Shaping a minibinder against a Carboxydocella sporulation protein

A phenylalanine, set in a proline-rich loop, marks this site on the sporulation and spore germination protein of Carboxydocella. The binder is a 74-residue miniprotein. All structures and binding outcomes here are computed, and none comes from an experiment.

The target, possibly a single domain of the protein: MSRFWQWTAIIAALVLLGGCLGRPQAGSPPAAPPNTVTREITLYFADIQAEKVTPERRQVQVEPDQALVPVIVQELINGPRVKGHFPTIPPGTRLLDWKLEKGLLTLNFSREIQVNHPGGTAGEAMTIYSLVTSLTELPEVREVQFLVEGEKNEAIWGHADTTRPFKRNPDMIDKP

The starting binder: EEKIEEVKEFIKKEYEKLKKKSNGDKDKYKKNFEKSLEKIKKKFGDYLDEYSLKFYAPQSFVQLDDKGNPLFKN

Structure prediction before any mutation:
């Protein structure tokens, strides 16, 4: 069965946060920082039925040594730009801190990732695997641990055990 | 805060209507989903931005089996 829907346009009026696109203004456009490069990242958003996460490629301007982890997380928070892709991160969520050690990426989110989440096993899976799949595109990231306001929770969204890290799950991925 | 809970409850009710109206037919679900999204936009569009509307859309309440597939009737 096809999951093609053209029912909404995602308005990506993101400036500086969503990519390389700038808007002309009556004045000078923002200058790109010196020594930035364009890198392509792959983000994973929910499909219409919350069955799988589906890839969305995006170009970002970063410094050569800039860590991509917070960039990827912020682009997921900014949301999808492709029709038929749906946001997976609750509104108002902020990434407070992160740490990568020996392949384990620990993400510390603000409380909104939990309290603004509607729950449900499908929505929970989309939030988890949107983050895990997007971040494990980075070869240095093998698994992801979630914290809320600096602490582990037994079940942040009510079903999955979030006291332990998550690995990429190919069964949750919709291939292009 | 209390408005967010109102949104969640409305969306939950719309999901149950969407599921019932679609009667396990995945193609009817897709067609009826667009109508449900328009109802949500009409009722909460002044309160929720486009991102929030799409995040809270009915697919967030879809029931899944143990393998992660939607629970639709054949």
């Amino acid at each position: 069965m096809s999951r093609f829907w053209q029912w909404t346009a995602i308005i990506a009026a993101l400036v500086l946060l969503g990519g390389c696109l700038g808007r002309p203004q009556a004045g000078s456009p923002p200058a790109a920082p010196p020594n930035t490069v364009t890198r392509e990242i792959t983000l994973y958003f929910a499909d219409i039925q919350a069955e799988k996460v589906t890839p969305e490629r995006r170009q970002v301007q970063v410094e050569p040594d800039q860590a991509l982890v917070p960039v990827i997380v912020q682009e997921l928070i900014n949301g999808p730009r492709v029709k038929g892709h749906f946001p997976t991160i609750p509104p108002g969520t902020r990434l407070l801190d992160w740490k990568l050690e020996k392949g384990l990426l620990t993400l510390n989110f603000s409380r909104e990732i939990q309290v603004n989440h509607p729950g449900g096993t499908a929505g929970e899976a989309m939030t988890i695997y949107s983050l895990v799949t997007s971040l494990t595109e980075l070869p240095e990231v093998r698994e992801v641990q979630f914290l809320v306001e600096g602490e582990k929770n037994e079940a942040i969204w009510g079903h999955a055990d979030t006291t332990r890290p998550f690995k990429r799950n190919p069964d949750m991925i919709d291939k292009p | 805060e209390e408005k967010i809970e109102e949104v969640k409850e409305f969306i939950k009710k719309e999901y149950e209507k969407l599921k019932k109206k679609s009667n396990g037919d995945k193609d009817k679900y897709k067609k009826n989903f667009e109508k449900s999204l328009e109802k949500i936009k009409k009722k909460f569009g002044d309160y929720l931005d486009e991102y929030s509307l799409k995040f809270y859309a009915p697919q967030s309440f879809v029931q899944l089996d143990d393998k992660g597939n939607p629970l639709f009737k054949n």

Each candidate is built on the running best, initially the starting binder, and its replacements carry forward only if it takes over that place.

The first candidate changes binder Phe55 to Ile and Phe61 to Tyr. Phe55 lies along target Pro87 through Pro91, His117 and Pro118, while Phe61 touches Pro118. Predicted binding weakens relative to the running best, and no reliable pose emerges. Prolines stack well against aromatic rings, so losing the ring at 55 may be the cost, though Tyr61 could contribute.

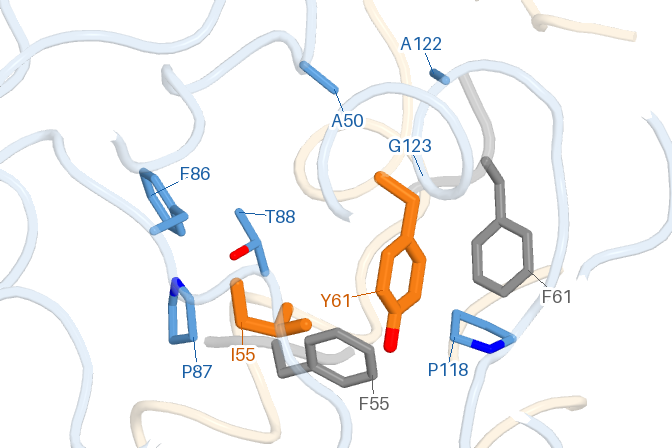
Phe55 to Ile and Phe61 to Tyr, overlaid on the earlier pose near target Pro87 and Pro118, with old side chains gray, new ones orange and target residues blue. Only one of the repeated predictions is pictured each time, with dashes for its possible hydrogen bonds; the text goes by what most predictions agree on, which may be fewer bonds.

Next come Lys26 to Arg and Val62 to Ala. Lys26, on the binder's second helix, forms a salt bridge with target Glu51, and Val62 grazes target Gln49, Thr121 and Ala122. The predicted consequence is roughly preserved binding. Arginine keeps the positive charge, but the pose is too uncertain to show whether the bridge survives.

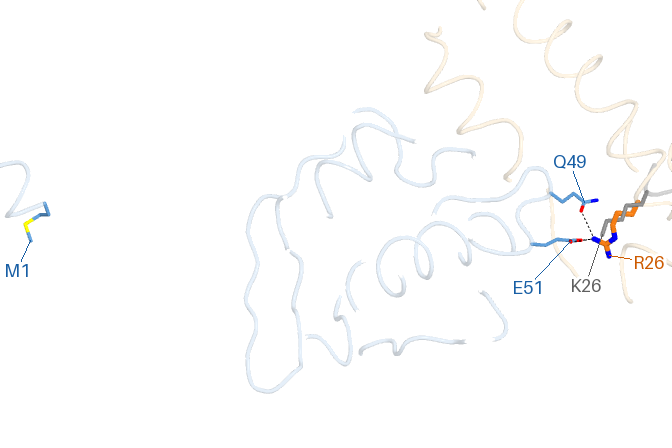
Lys26 to Arg near target Gln49 and Glu51.

Lys54 to Glu and Pro58 to Val both fall in the binder's third helix. Lys54 rests on target Phe86 and Pro87, while Pro58 has no lasting contact. The pair is predicted to improve binding and becomes the running best. The pose shifts: Glu54 keeps the same partners, Val58 reaches target Phe86, and binder Lys30 meets target Ile48. Removing a proline may steady the helix while adding a hydrophobic contact, although neither replacement is tested alone.

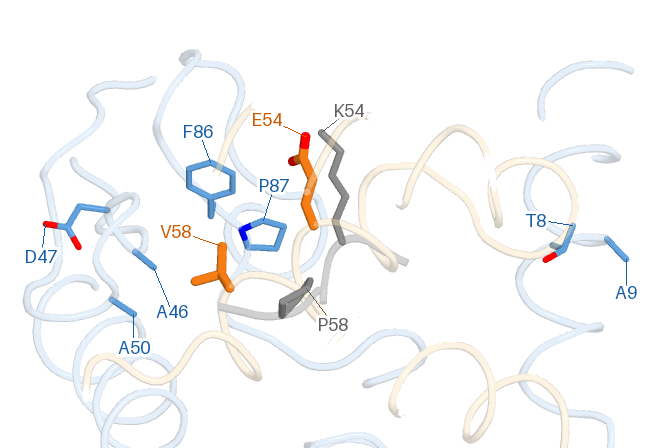
Lys54 to Glu and Pro58 to Val beside target Phe86 and Pro87.

The following candidate combines Lys30 to Leu, Phe55 to Gln and Gln63 to Asn. The old residues touch target Ile48, the Pro87 loop and Gln49, respectively. With these in place, the binder is predicted to fall far short of the running best, and its placement is uncertain. A polar amide at 55 probably covers the prolines poorly, but the other replacements may share the blame.

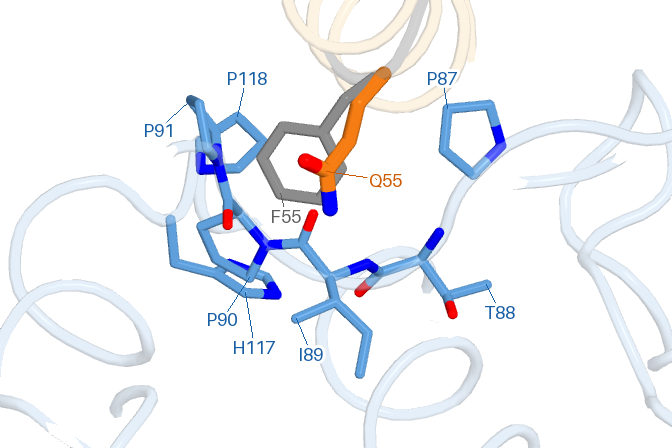
Phe55 to Gln against target Pro87 through Pro91.

Lys26 to Leu alters a side chain that now only brushes target Gln49. Introducing it decreases predicted affinity and leaves no dependable pose. So faint a contact does not explain the loss; this position may simply prefer a polar residue.

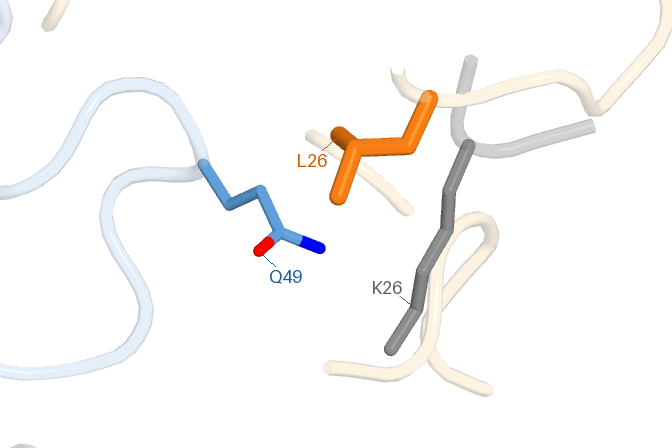
Lys26 to Leu near target Gln49.

Another candidate brings Tyr47 to Leu, Phe55 to Ile and Gln59 to Leu. Tyr47 has no stable target partner, Phe55 covers the target's Pro87 loop, and Gln59 touches target Pro118 and Gly123. Computed binding is much weaker than for the running best, with no trustworthy pose. The missing ring at 55 is again the common suspect.

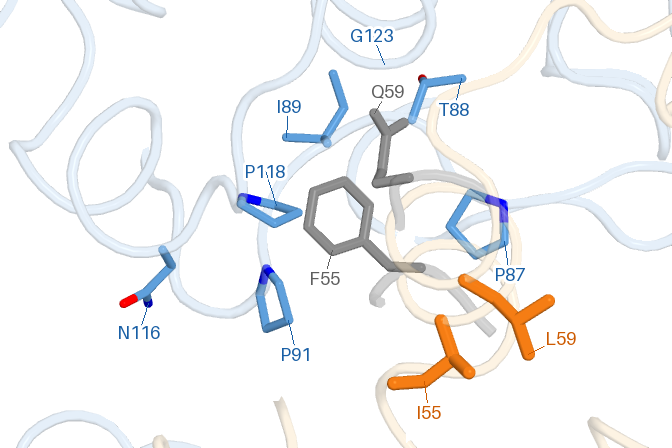
Phe55 to Ile and Gln59 to Leu, superimposed on the earlier pose near target Pro87, Pro118 and Gly123.

Tyr51 to Ile, Val58 to Phe and Asp66 to Glu come together. Tyr51 hydrogen-bonds to the backbone of target Ile77 and Ile89 and packs against the surrounding residues. Val58 touches target Phe86, and Asp66 has no regular partner. The modelled consequence is strengthened binding, giving a new running best. Ile51 loses the hydrogen bonds but still meets target Asn78, Gly79 and Pro87, and Glu66 stays free. Phe58 spreads across target Ala46, Asp47, Ile48, Ala50 and Phe86, and filling that largely hydrophobic patch is the likeliest source of the gain.

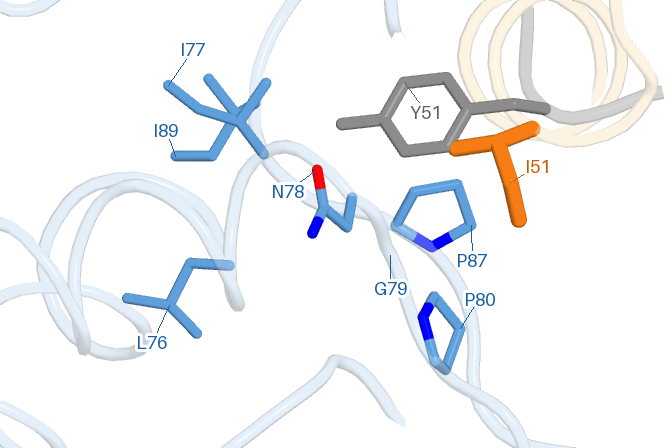
Tyr51 to Ile beside target Ile77, Asn78, Gly79 and Pro87.

Asn69 to Pro lies in a binder loop with no persistent target contact. It is predicted to improve binding and joins the running best. Pro69 also stays clear of the target, yet binder Val62, Gln63 and Glu66 now reach target Ala122, Gly119 and Gly120, respectively. Proline restricts the backbone, so it may hold the preceding residues in place.

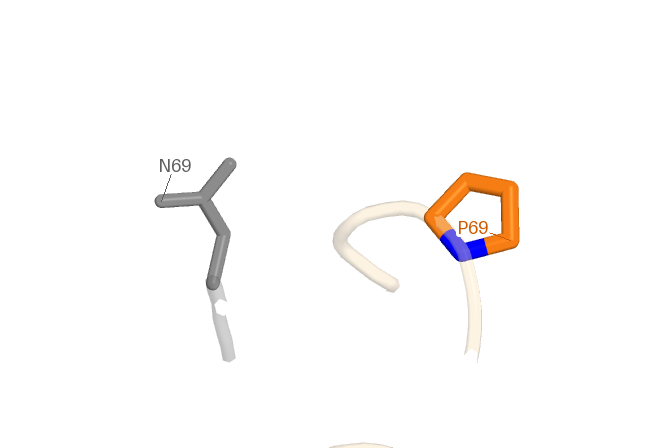
Asn69 to Pro, with the old binder overlaid on the new pose and no target residue near enough to draw.

Phe58 to Leu is paired with Gln63 to Asn. Phe58 fills the patch beside target Phe86, while Gln63 touches target Pro118 and Gly119 and hydrogen-bonds to the Pro118 backbone. With both in place, the modelled binder underperforms the running best. Leu58 loses target Ala46 and Asp47, and Asn63 only skims its loop. Both side chains seem too short.

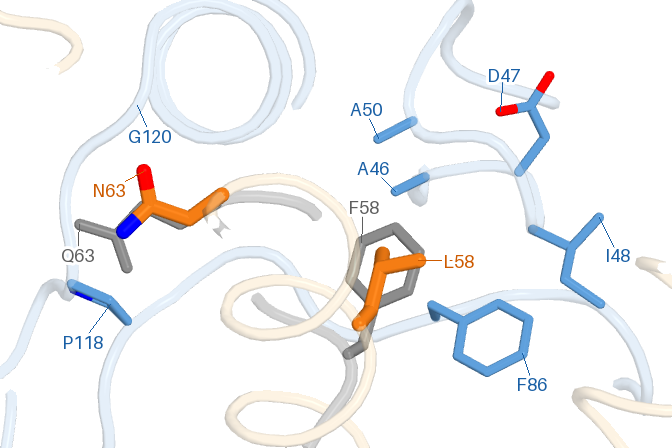
Phe58 to Leu and Gln63 to Asn near target Ile48, Phe86 and Pro118.

On the second helix, Phe33 to Tyr accompanies Glu34 to Asp. Phe33 leans on target Phe86, and Glu34 forms a salt bridge with target Lys83. Introducing them leaves predicted affinity about the same. Tyr33 adds target Ile48 and Asp34 keeps the bridge, so conserving ring and charge appears to conserve their roles.

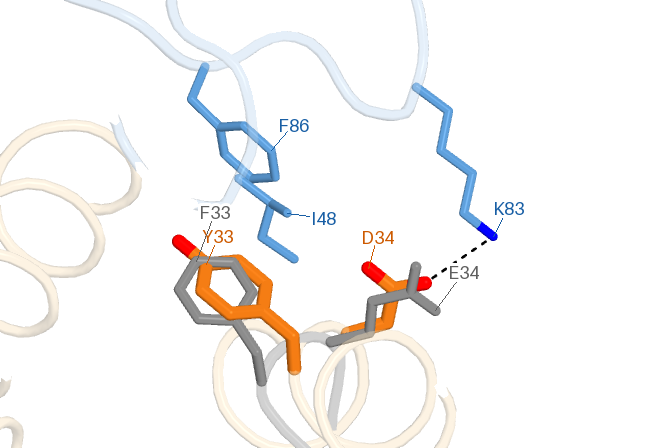
Phe33 to Tyr and Glu34 to Asp beside target Ile48, Lys83 and Phe86.

Phe55 to Tyr and Gln59 to Met follow. Phe55 spans the target's Pro87 loop, His117 and Pro118, while Gln59 touches only Pro118. Predicted binding improves, making this the running best. Tyr55 keeps those partners except His117, and Met59 packs against target His117, Pro118 and Gly123. The ring is retained while a flexible, nonpolar chain plausibly fits the neighboring surface better, though the credit cannot be divided.

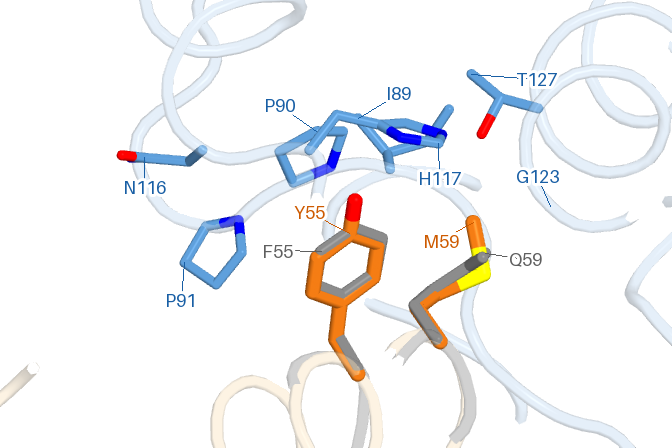
Phe55 to Tyr and Gln59 to Met near target Pro90, Pro91, His117 and Gly123.

Tyr29 to Asp and Glu34 to Arg alter residues that now just graze target Ile48 and Lys83, respectively. The expected consequence is essentially preserved binding. Asp29 loses touch, and Arg34 brushes target Ile48 and Gly84. That even a charge reversal is tolerated suggests these positions are peripheral.

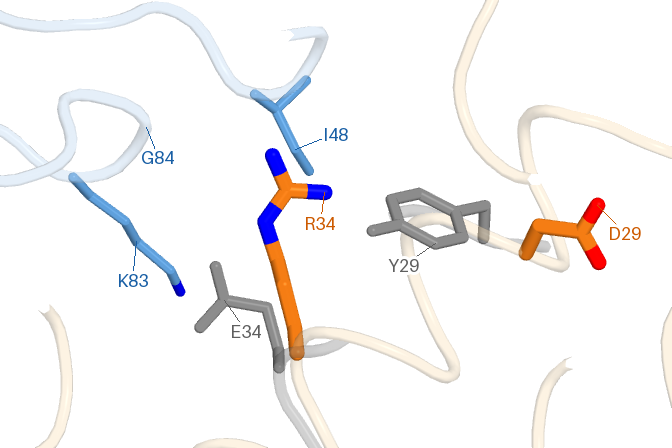
Glu34 to Arg and Tyr29 to Asp near target Ile48, Lys83 and Gly84.

Met59 to Phe comes with Asn74 to Gln. Met59 sits against target His117, Pro118 and Gly123, while the terminal Asn74 is unengaged. The pair weakens computed binding. Gln74 remains free and Phe59 adds target Thr88, but binder Glu66 loses a hydrogen bond to target Thr121. The rigid ring may nudge the helix out of position.

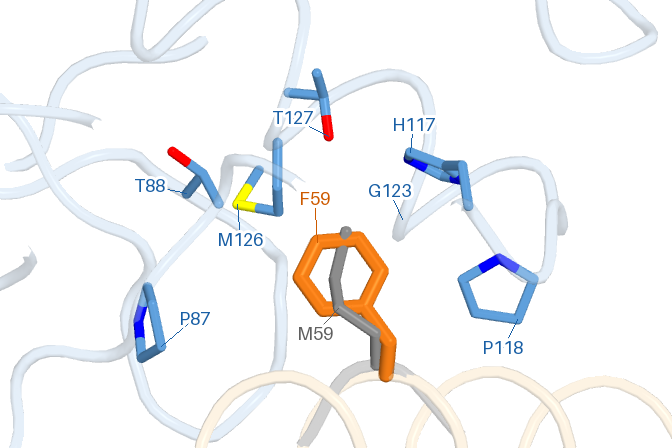
Met59 to Phe among target Thr88, His117, Pro118 and Gly123.

Lys26 to Glu and Phe58 to Val change a glancing contact with target Gln49 and a broad one around target Phe86. With these in place, the binder is predicted to trail the running best by a wide margin. Glu26 still grazes Gln49, but Val58 retains only Phe86, and binder Met59 loses target His117 and Gly123. The emptied patch is the probable cause, though the charge reversal may contribute.

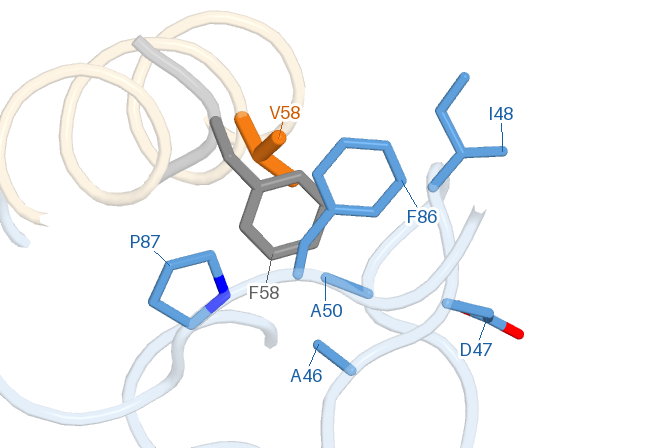
Phe58 to Val beside target Ala46, Ile48, Ala50 and Phe86.

Glu54 to Leu is tried with Phe72 to Trp. Glu54 touches target Pro87, while Phe72, in the binder's tail, has no consistent partner. Introducing them leaves modelled affinity roughly unchanged. Trp72 stays unengaged and Leu54 adds target Phe86, but binder Phe33 loses target Ile48, perhaps offsetting that gain.

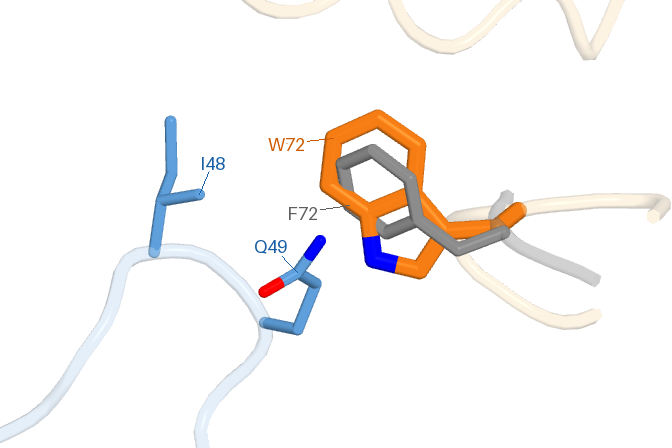
Phe72 to Trp near target Ile48 and Gln49.

Phe33 to Met and Tyr55 to Glu replace rings resting on target Ile48 and Phe86 and on the Pro87 loop, respectively. Predicted binding is far weaker than for the running best, and no convincing pose remains. A charged side chain likely suits the prolines badly, and losing Phe33 may compound the damage.

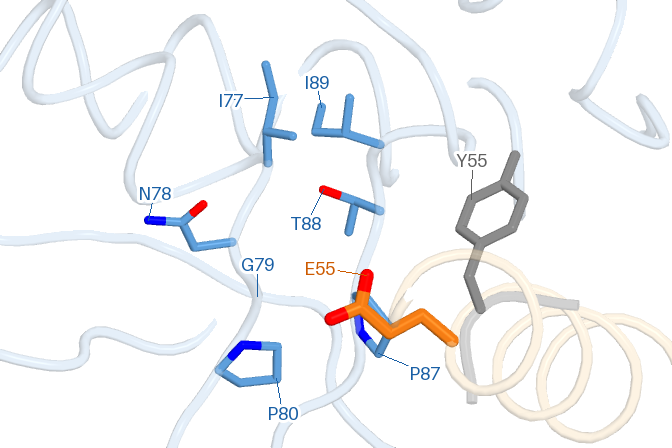
Tyr55 to Glu, overlaid on the earlier pose near target Pro87, Thr88 and Ile89.

The overall best carries Ile51, Glu54, Tyr55, Phe58, Met59, Glu66 and Pro69. It is predicted to bind far better than the starting binder, with a confidently modelled interface.

Its sequence: EEKIEEVKEFIKKEYEKLKKKSNGDKDKYKKNFEKSLEKIKKKFGDYLDEISLEYYAFMSFVQLDEKGPPLFKN

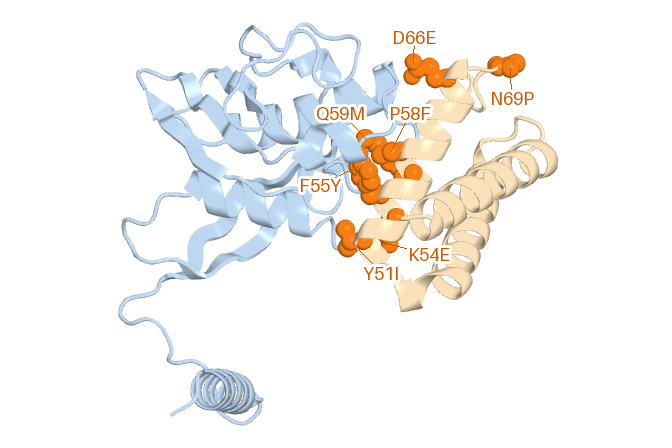
The final complex, with the target pale blue, the binder pale orange and side chains that differ from the start as orange spheres.

The predictions favor a binder anchored by aromatic rings on its third helix: tyrosine or phenylalanine at 55, across target Pro87 through Pro91 and Pro118, and phenylalanine at 58, between target Ile48 and Phe86. In support, they favor an aromatic at 33, flexible methionine at 59 against target His117 and Gly123, and proline at 69. Glu66 completes the modelled interface with hydrogen bonds to target Thr121 and the Ala122 backbone. Positions 29, 34, 54 and 72 appear tolerant. The predictions argue against leucine at 26 and, from combined replacements only, against a nonaromatic residue at 55, a smaller one at 58 or a rigid ring at 59.